# Side-chain changes in a minibinder against a tetratricopeptide repeat protein

A tryptophan projects from a helix of the target, a tetratricopeptide repeat protein from Nitrospirota, into a site that mixes nonpolar and charged side chains. A 68-residue minibinder meets this site through its first and fourth helices. All structures and shifts in binding described here are computed, and none has been checked by experiment.

Target sequence: MRFDPALAAQDAFRESQQELGPDWETAVELERTFSSSAGTEAREAYERLLAIAHHYPNAGSFQAFCIYITWQQATEETIARHFETGLALCEAYLASHKAGDLPHTERITELRASFRTGLGLQEEDEMLIDYQSDTPKGGD

Starting binder: SEEKIVFRISKFIFYEGDDFGPDMSLEDVIELIAEELGKTKEDIRELFKKYPGLEKQALKKLEKARNR

Backbone model:
Amino acid sequence: MRFDPALAAQDAFRESQQELGPDWETAVELERTFSSSAGTEAREAYERLLAIAHHYPNAGSFQAFCIYITWQQATEETIARHFETGLALCEAYLASHKAGDLPHTERITELRASFRTGLGLQEEDEMLIDYQSDTPKGGD
Amino acid sequence: SEEKIVFRISKFIFYEGDDFGPDMSLEDVIELIAEELGKTKEDIRELFKKYPGLEKQALKKLEKARNR
Repeated sequence: MRFDPALAAQDAFRESQQELGPDWETAVELERTFSSSAGTEAREAYERLLAIAHHYPNAGSFQAFCIYITWQQATEETIARHFETGLALCEAYLASHKAGDLPHTERITELRASFRTGLGLQEEDEMLIDYQSDTPKGGD
Repeated sequence: SEEKIVFRISKFIFYEGDDFGPDMSLEDVIELIAEELGKTKEDIRELFKKYPGLEKQALKKLEKARNR
């Protein structure tokens, strides 16, 4: 079964309705702007969606939504920005939520690995250490 | 650039890895990537050596394919 990032983002956003309380209507308008616009307007809506996610550390579905749209947004020209953002979102999600209890945990774990790889972060046998190096060497 | 190639490979493995078969090997994945990018298998092996996260992603997808 192939991952469809647009569908996954839509599902995660729908799931997040009860997580955002008074900010839900703002998030709806921002999501509409993000999905229907281009360039600066879409980028600004995206940044505001990330700001909402920051204010709701327990909003797992909304955080998953933000991770999925960050993965979709990344291009060859934005690797540093979007992959750094995506990695930080994945780390916060995984630190704040029980592994295996949430529907998005497996995909977010895969995306964390993908974001780290694209940033050139090396993973030598100690996966518990969080290196932020962009100086890749031949892996061991 | 090399970082752009790693980006393309990582996205390829993430999406196409869901369709890997239970009998596929890492060598089969390397060949699929080489064909996708218009590169040789040796080029891809060198990238996997330099960016071991790519190989780990591919192996994880292959493991999931065997366990389906």

Each variant is made from, and compared with, the best design so far, called the incumbent.

## 1. E3V

Binder E3, early in helix 1, only grazes target I79. For E3V, the model predicts greatly impaired binding. The variant cannot be placed reliably on the target, and so marginal an original contact does not explain the loss.

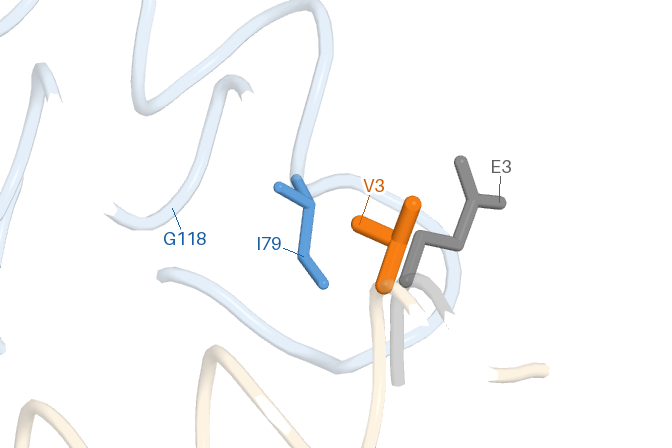
E3V beside target I79 and G118, with the old side chain gray, the new one orange and target residues blue. Dashes in these pictures mark polar contacts in a single prediction; a bond that most other predictions lack is treated as absent in the text.

## 2. D19W

Binder D19, in helix 1, forms a salt bridge with target R2. With D19W, predicted association is on par with the incumbent, which stays. The tryptophan still lies against R2, suggesting that the charge pairing is dispensable.

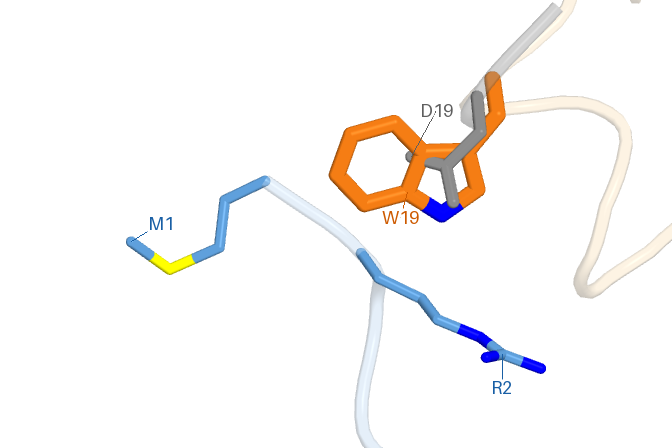
D19W with target M1 and R2.

## 3. Y15D and L32M

Two changes are made: Y15D removes a helix 1 ring that touches target P5 and W71 and hydrogen-bonds to the latter, while L32M alters a helix 2 residue with no lasting target contact. The predicted outcome is a large improvement, and both are carried forward.

D15 keeps a hydrogen bond to W71 and adds a backbone-to-backbone one with target F3, while M32 stays off the interface. Binder E3 settles against target I79, and binder D19 loses its salt bridge. The smaller residue at 15 may let the target's N-terminal segment approach, although neither change is tested alone.

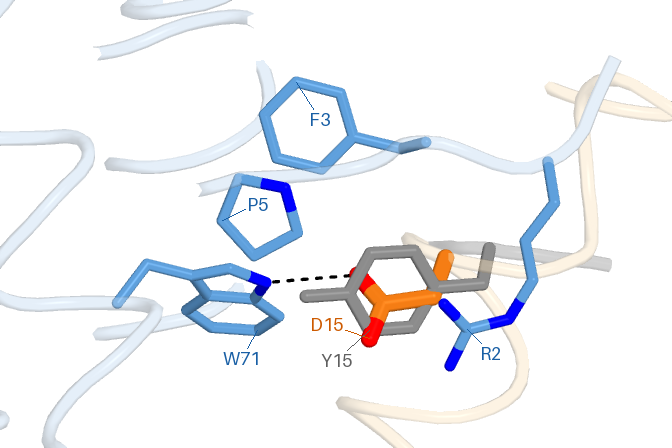
Y15D with target R2, F3, P5 and W71.

## 4. F14A

Binder F14, in helix 1, nestles among target F3, W71, R107, E110 and L111. When F14A is introduced, predicted affinity falls sharply. No dependable bound arrangement emerges, probably because a methyl group cannot fill the space the ring occupied.

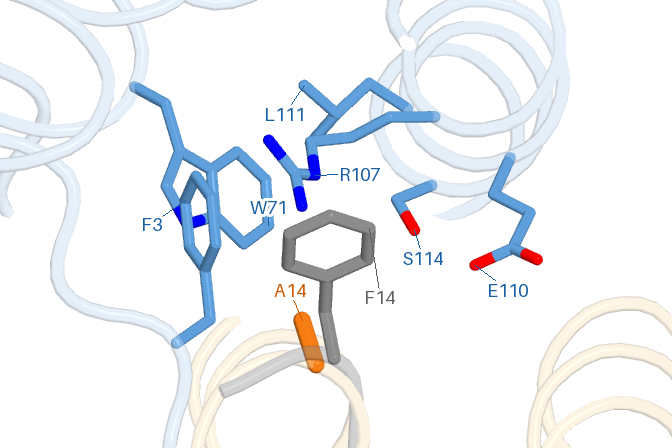
F14A, laid onto the earlier design's pose, with target F3, W71, R107, E110 and L111.

## 5. S10V

Binder S10, in helix 1, makes only glancing contact with target W71 and S114. S10V gives a much improved computed affinity and joins Y15D and L32M in the incumbent.

The valine rests against target F83 and T117, while binder Q57 shifts its packing from target S114 to A113 and hydrogen-bonds to that residue's backbone. A branched nonpolar side chain plausibly fills a hydrophobic gap that serine left open.

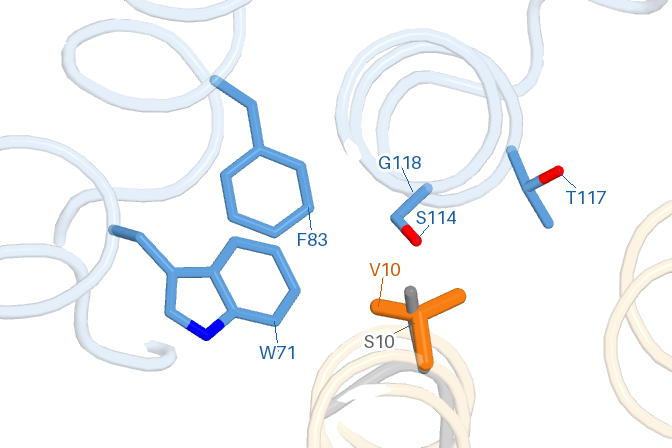
S10V with target W71, F83, S114 and T117.

## 6. F14D and Q57N

F14D replaces the ring lodged beside target W71, and Q57N shortens a helix 4 residue hydrogen-bonded to target A113, S114 and T117. In this mutant, modelled binding is greatly diminished.

D14 keeps W71 and forms a salt bridge with target R107 but loses F3, E110 and L111. N57 reaches only T117, and binder D15 loses its hydrogen bonds. Lost aromatic packing is a likely cause, given F14A, though Q57N may contribute.

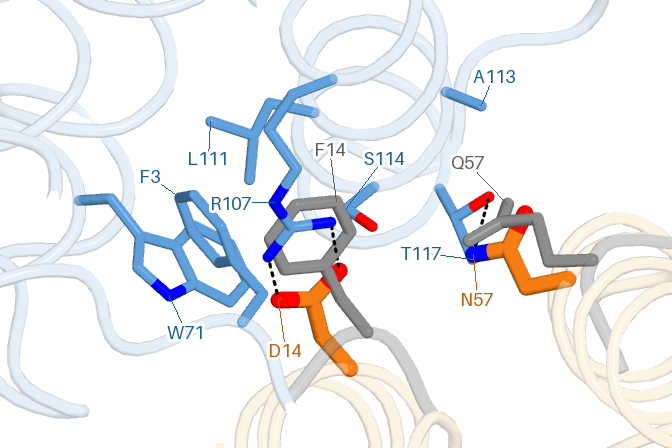
F14D and Q57N with target W71, R107, A113, S114 and T117.

## 7. R8N and D18N

In helix 1, binder R8 brushes target E76, and binder D18 brushes target M1. With R8N and D18N together, predicted association matches the incumbent, and neither is kept. N8 hydrogen-bonds to E76 and N18 remains marginal, so both charges appear expendable, unless their effects cancel.

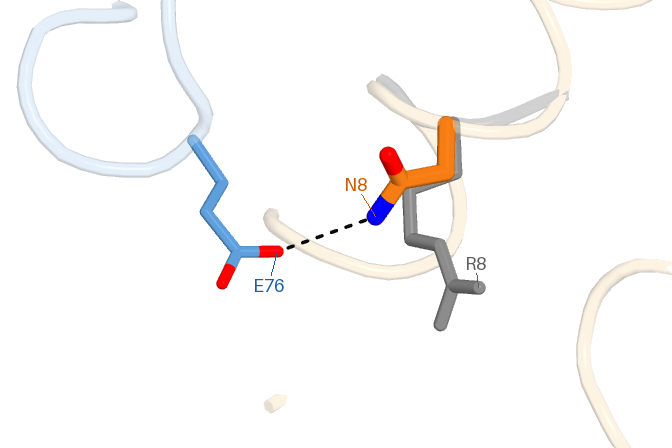
R8N with target E76.

## 8. D18L

The change D18L puts a nonpolar side chain where aspartate skims target M1. The predicted outcome is a decline. Leucine reaches target F3 and binder V10 gains contacts, while binder V6 leaves target T117. These mixed shifts offer no clear explanation.

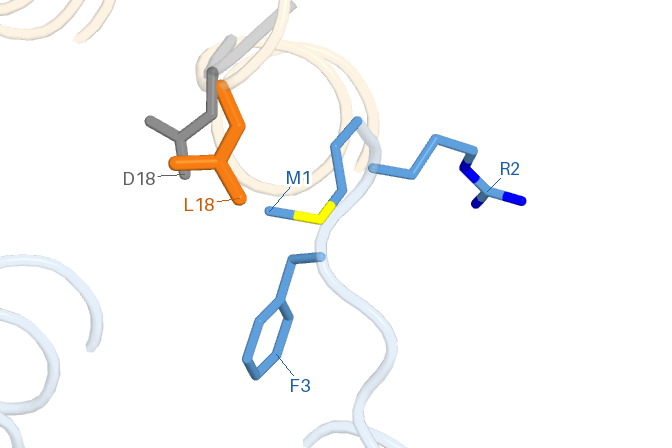
D18L with target M1, R2 and F3.

## 9. K11I

Binder K11, in helix 1, lies along target W71 and hydrogen-bonds to its backbone. When K11I is introduced, computed affinity falls. Isoleucine still touches W71, but its side chain cannot donate a hydrogen bond, which may account for the cost. Binder Q57 also loses its bond to target A113.

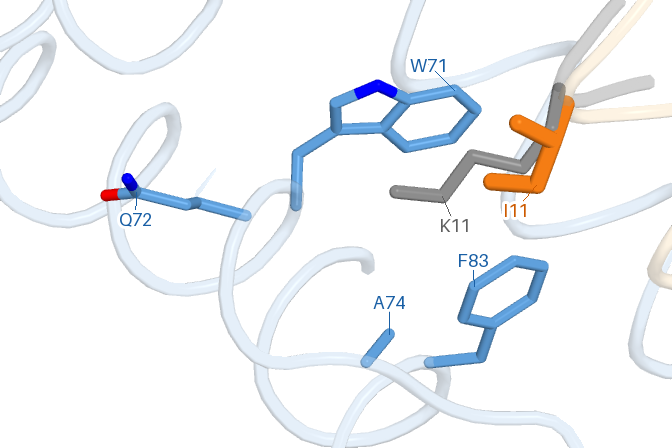
K11I with target W71, Q72, A74 and F83.

## 10. F7K and E16A

In helix 1, binder F7 contacts target A74, T75, E76, I79 and F83, and binder E16 forms a salt bridge with target R2. Together, F7K and E16A give a compromised predicted affinity.

K7 keeps I79 and F83 and reaches target A80 and G118, hydrogen-bonding to the latter's backbone, but abandons the A74–E76 loop. A16 touches R2 without a salt bridge, and binder K4 loses its own to target E77. Lysine probably substitutes poorly for a broad nonpolar ring, although the two changes are not separated.

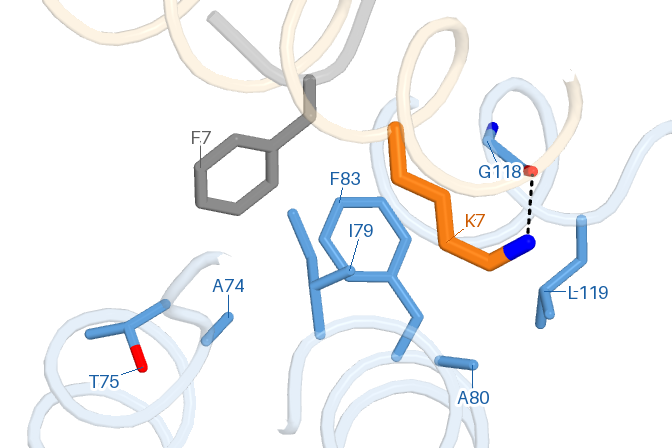
F7K with target A74, T75, I79, F83 and G118.

## 11. F7K and G53T

F7K again replaces the ring beside the target's A74–E76 loop, now with G53T at a helix 4 position that scarcely meets target T117. This mutant's predicted binding is severely diminished. T53 gains contact with T117, but binder V6 loses it, and K7 again leaves the loop. The threonine may add crowding to the loss of the ring.

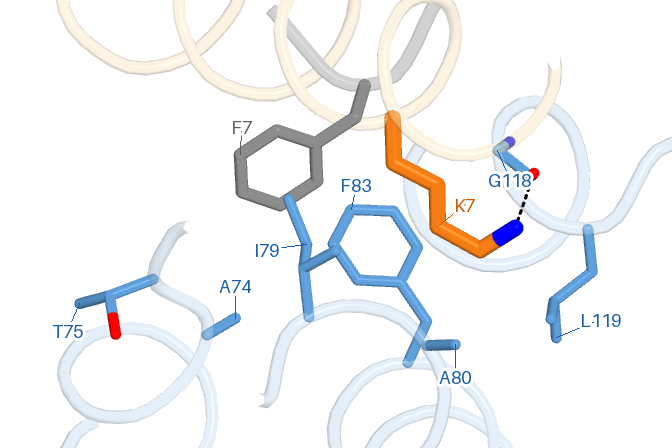
F7K with target A74, I79, A80, F83 and G118.

## 12. Q57M

Binder Q57 hydrogen-bonds to target S114, T117 and the A113 backbone. For Q57M, the model predicts essentially unaltered binding, and the incumbent stands. Methionine gives up these bonds but lies against S114 and T117, so nonpolar contact may compensate.

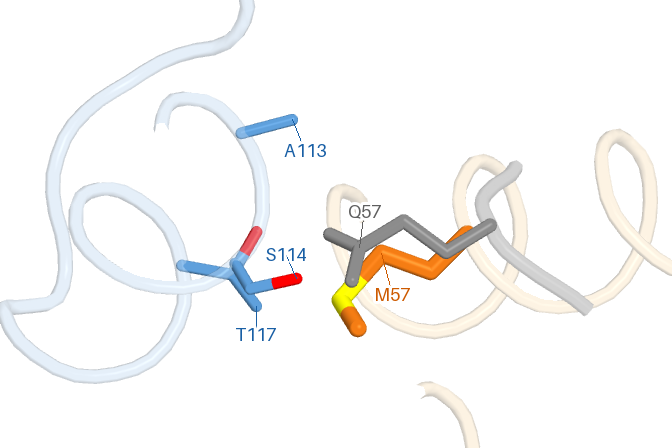
Q57M with target A113, S114 and T117.

## 13. K11E

K11E reverses the charge of the residue bonded to the backbone of target W71. Predicted association is strongly disfavored relative to the incumbent.

E11 touches target W71 and T75 without that bond, and binder K4 parts from target E76 and E77. As with isoleucine, the donor is gone, and a negative charge near this acidic loop could explain the greater penalty.

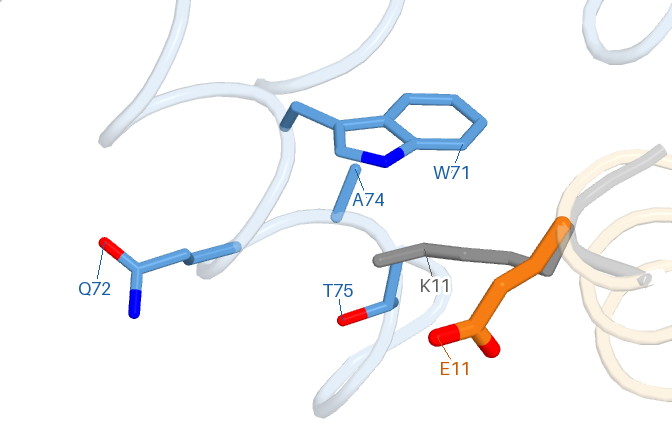
K11E with target W71, Q72, A74 and T75.

## 14. F14E and R68K

F14E replaces the ring between target F3, W71 and L111, and R68K alters the binder's last residue, which touches target M1. The computed outcome is a decline.

E14 keeps W71 and L111, pairs with target R107 and hydrogen-bonds to target S114, but loses F3 and sits near the like-charged target E110. K68 lets go of M1. Polar bonds again seem not to replace the ring, though the share of R68K is unknown.

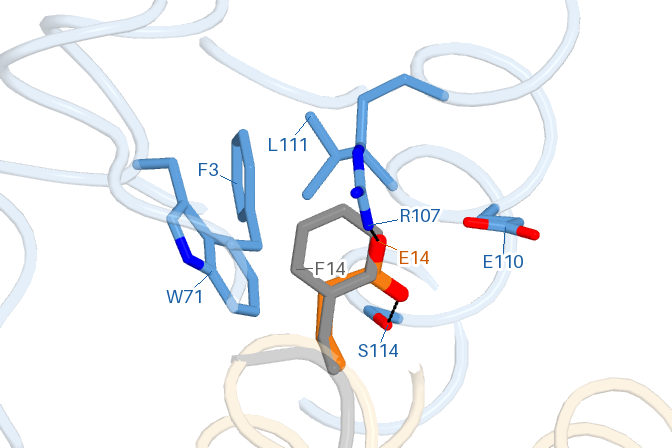
F14E with target F3, W71, R107, E110, L111 and S114.

## 15. Q57L

Q57L removes the amide from the residue bonded to target A113, S114 and T117. With this change, predicted affinity holds, and the incumbent remains. Leucine contacts the same residues, supporting the inference that packing can stand in for hydrogen bonds here.

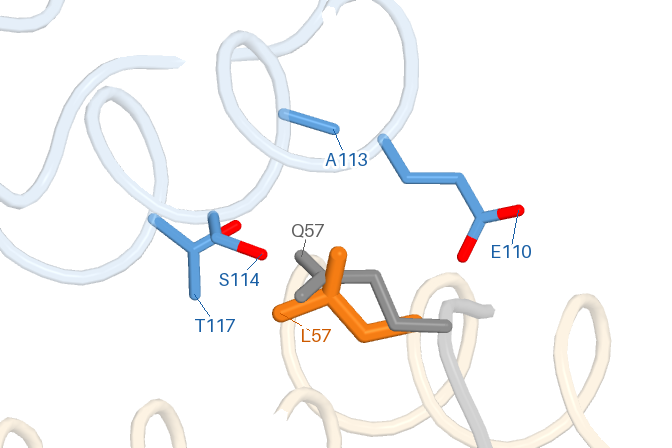
Q57L with target E110, A113, S114 and T117.

## 16. F7K and Q57K

F7K and Q57K place lysines where the binder meets target I79 and F83 and target A113, S114 and T117, respectively. The pair gives a heavily compromised modelled affinity.

K7 once more trades the A74–E76 loop for target A80 and G118. K57 keeps a hydrogen bond only to S114 and loses A113. Suspicion falls on the recurring F7K, but the varying size of the loss suggests that its partners matter too.

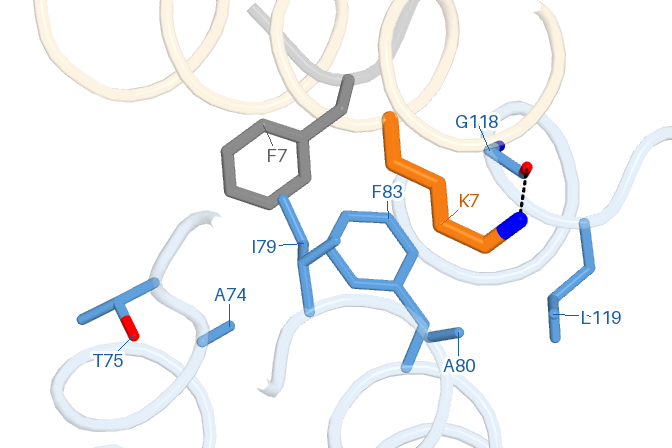
F7K with target T75, I79, F83, G118 and L119.

## 17. D19E

In the incumbent, binder D19 touches target M1 and hydrogen-bonds to its backbone. In mutant D19E, predicted binding is preserved, and the change is not adopted. Glutamate touches target M1 and R2 and bonds to the R2 backbone instead, apparently an even exchange.

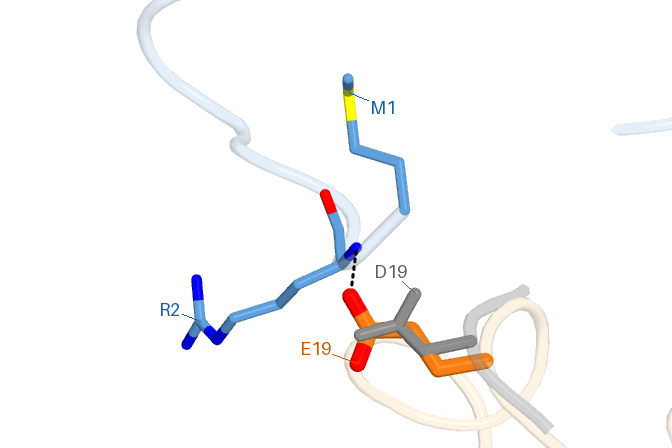
D19E with target M1 and R2.

## 18. P22A

Binder P22 lies in a loop with no persistent target contact. For P22A, the model predicts about the same binding, and proline is retained. Alanine also stays clear of the target, which probably explains the indifference.

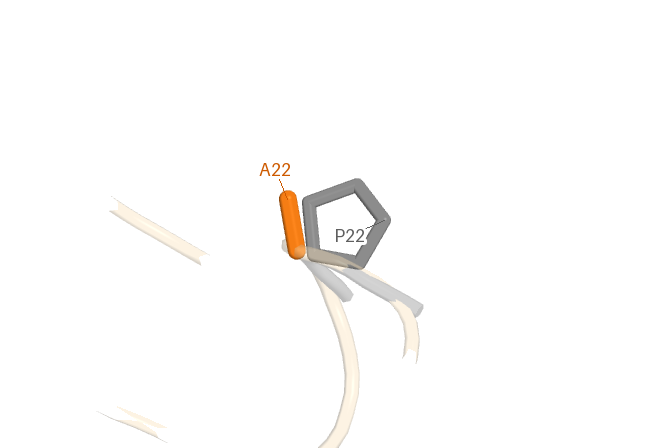
P22A, with no target residue near enough to draw.

## The resulting design and the target's preferences

The best design carries S10V, Y15D and L32M. It is predicted to bind far better than the start, and its interface is modelled with confidence.

Final binder: SEEKIVFRIVKFIFDEGDDFGPDMSLEDVIEMIAEELGKTKEDIRELFKKYPGLEKQALKKLEKARNR

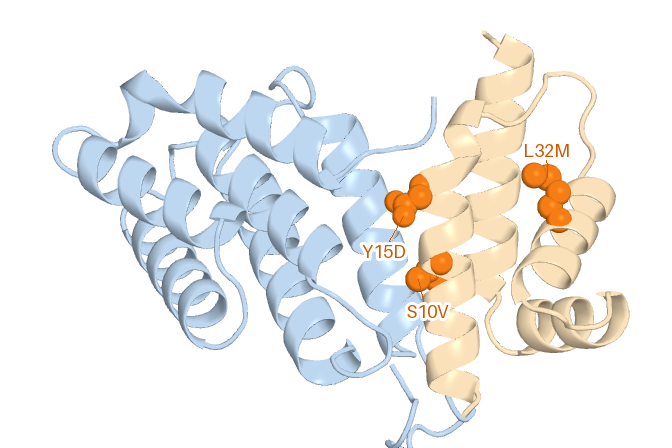
The final complex, with the target pale blue, the binder pale orange and side chains that differ from the start as orange spheres.

The predictions favor a binder whose first helix presents a nonpolar face: an aromatic ring at 14 among target F3, W71 and L111, a small branched residue at 10 against target F83 and T117, and probably another ring at 7 by target I79. Around target W71, they favor lysine at 11 as a hydrogen-bond donor and aspartate at 15, although the latter's benefit is seen only alongside L32M. Binder K4, K61 and K64 complement target E77, E110 and E106, but their importance is untested.

Binder position 57 accepts glutamine, methionine or leucine, and positions 19 and 22 tolerate the changes tried without predicted gain. The predictions argue against alanine or an acid at 14, isoleucine or glutamate at 11, valine at 3, leucine at 18 and, in every pairing tried, lysine at 7.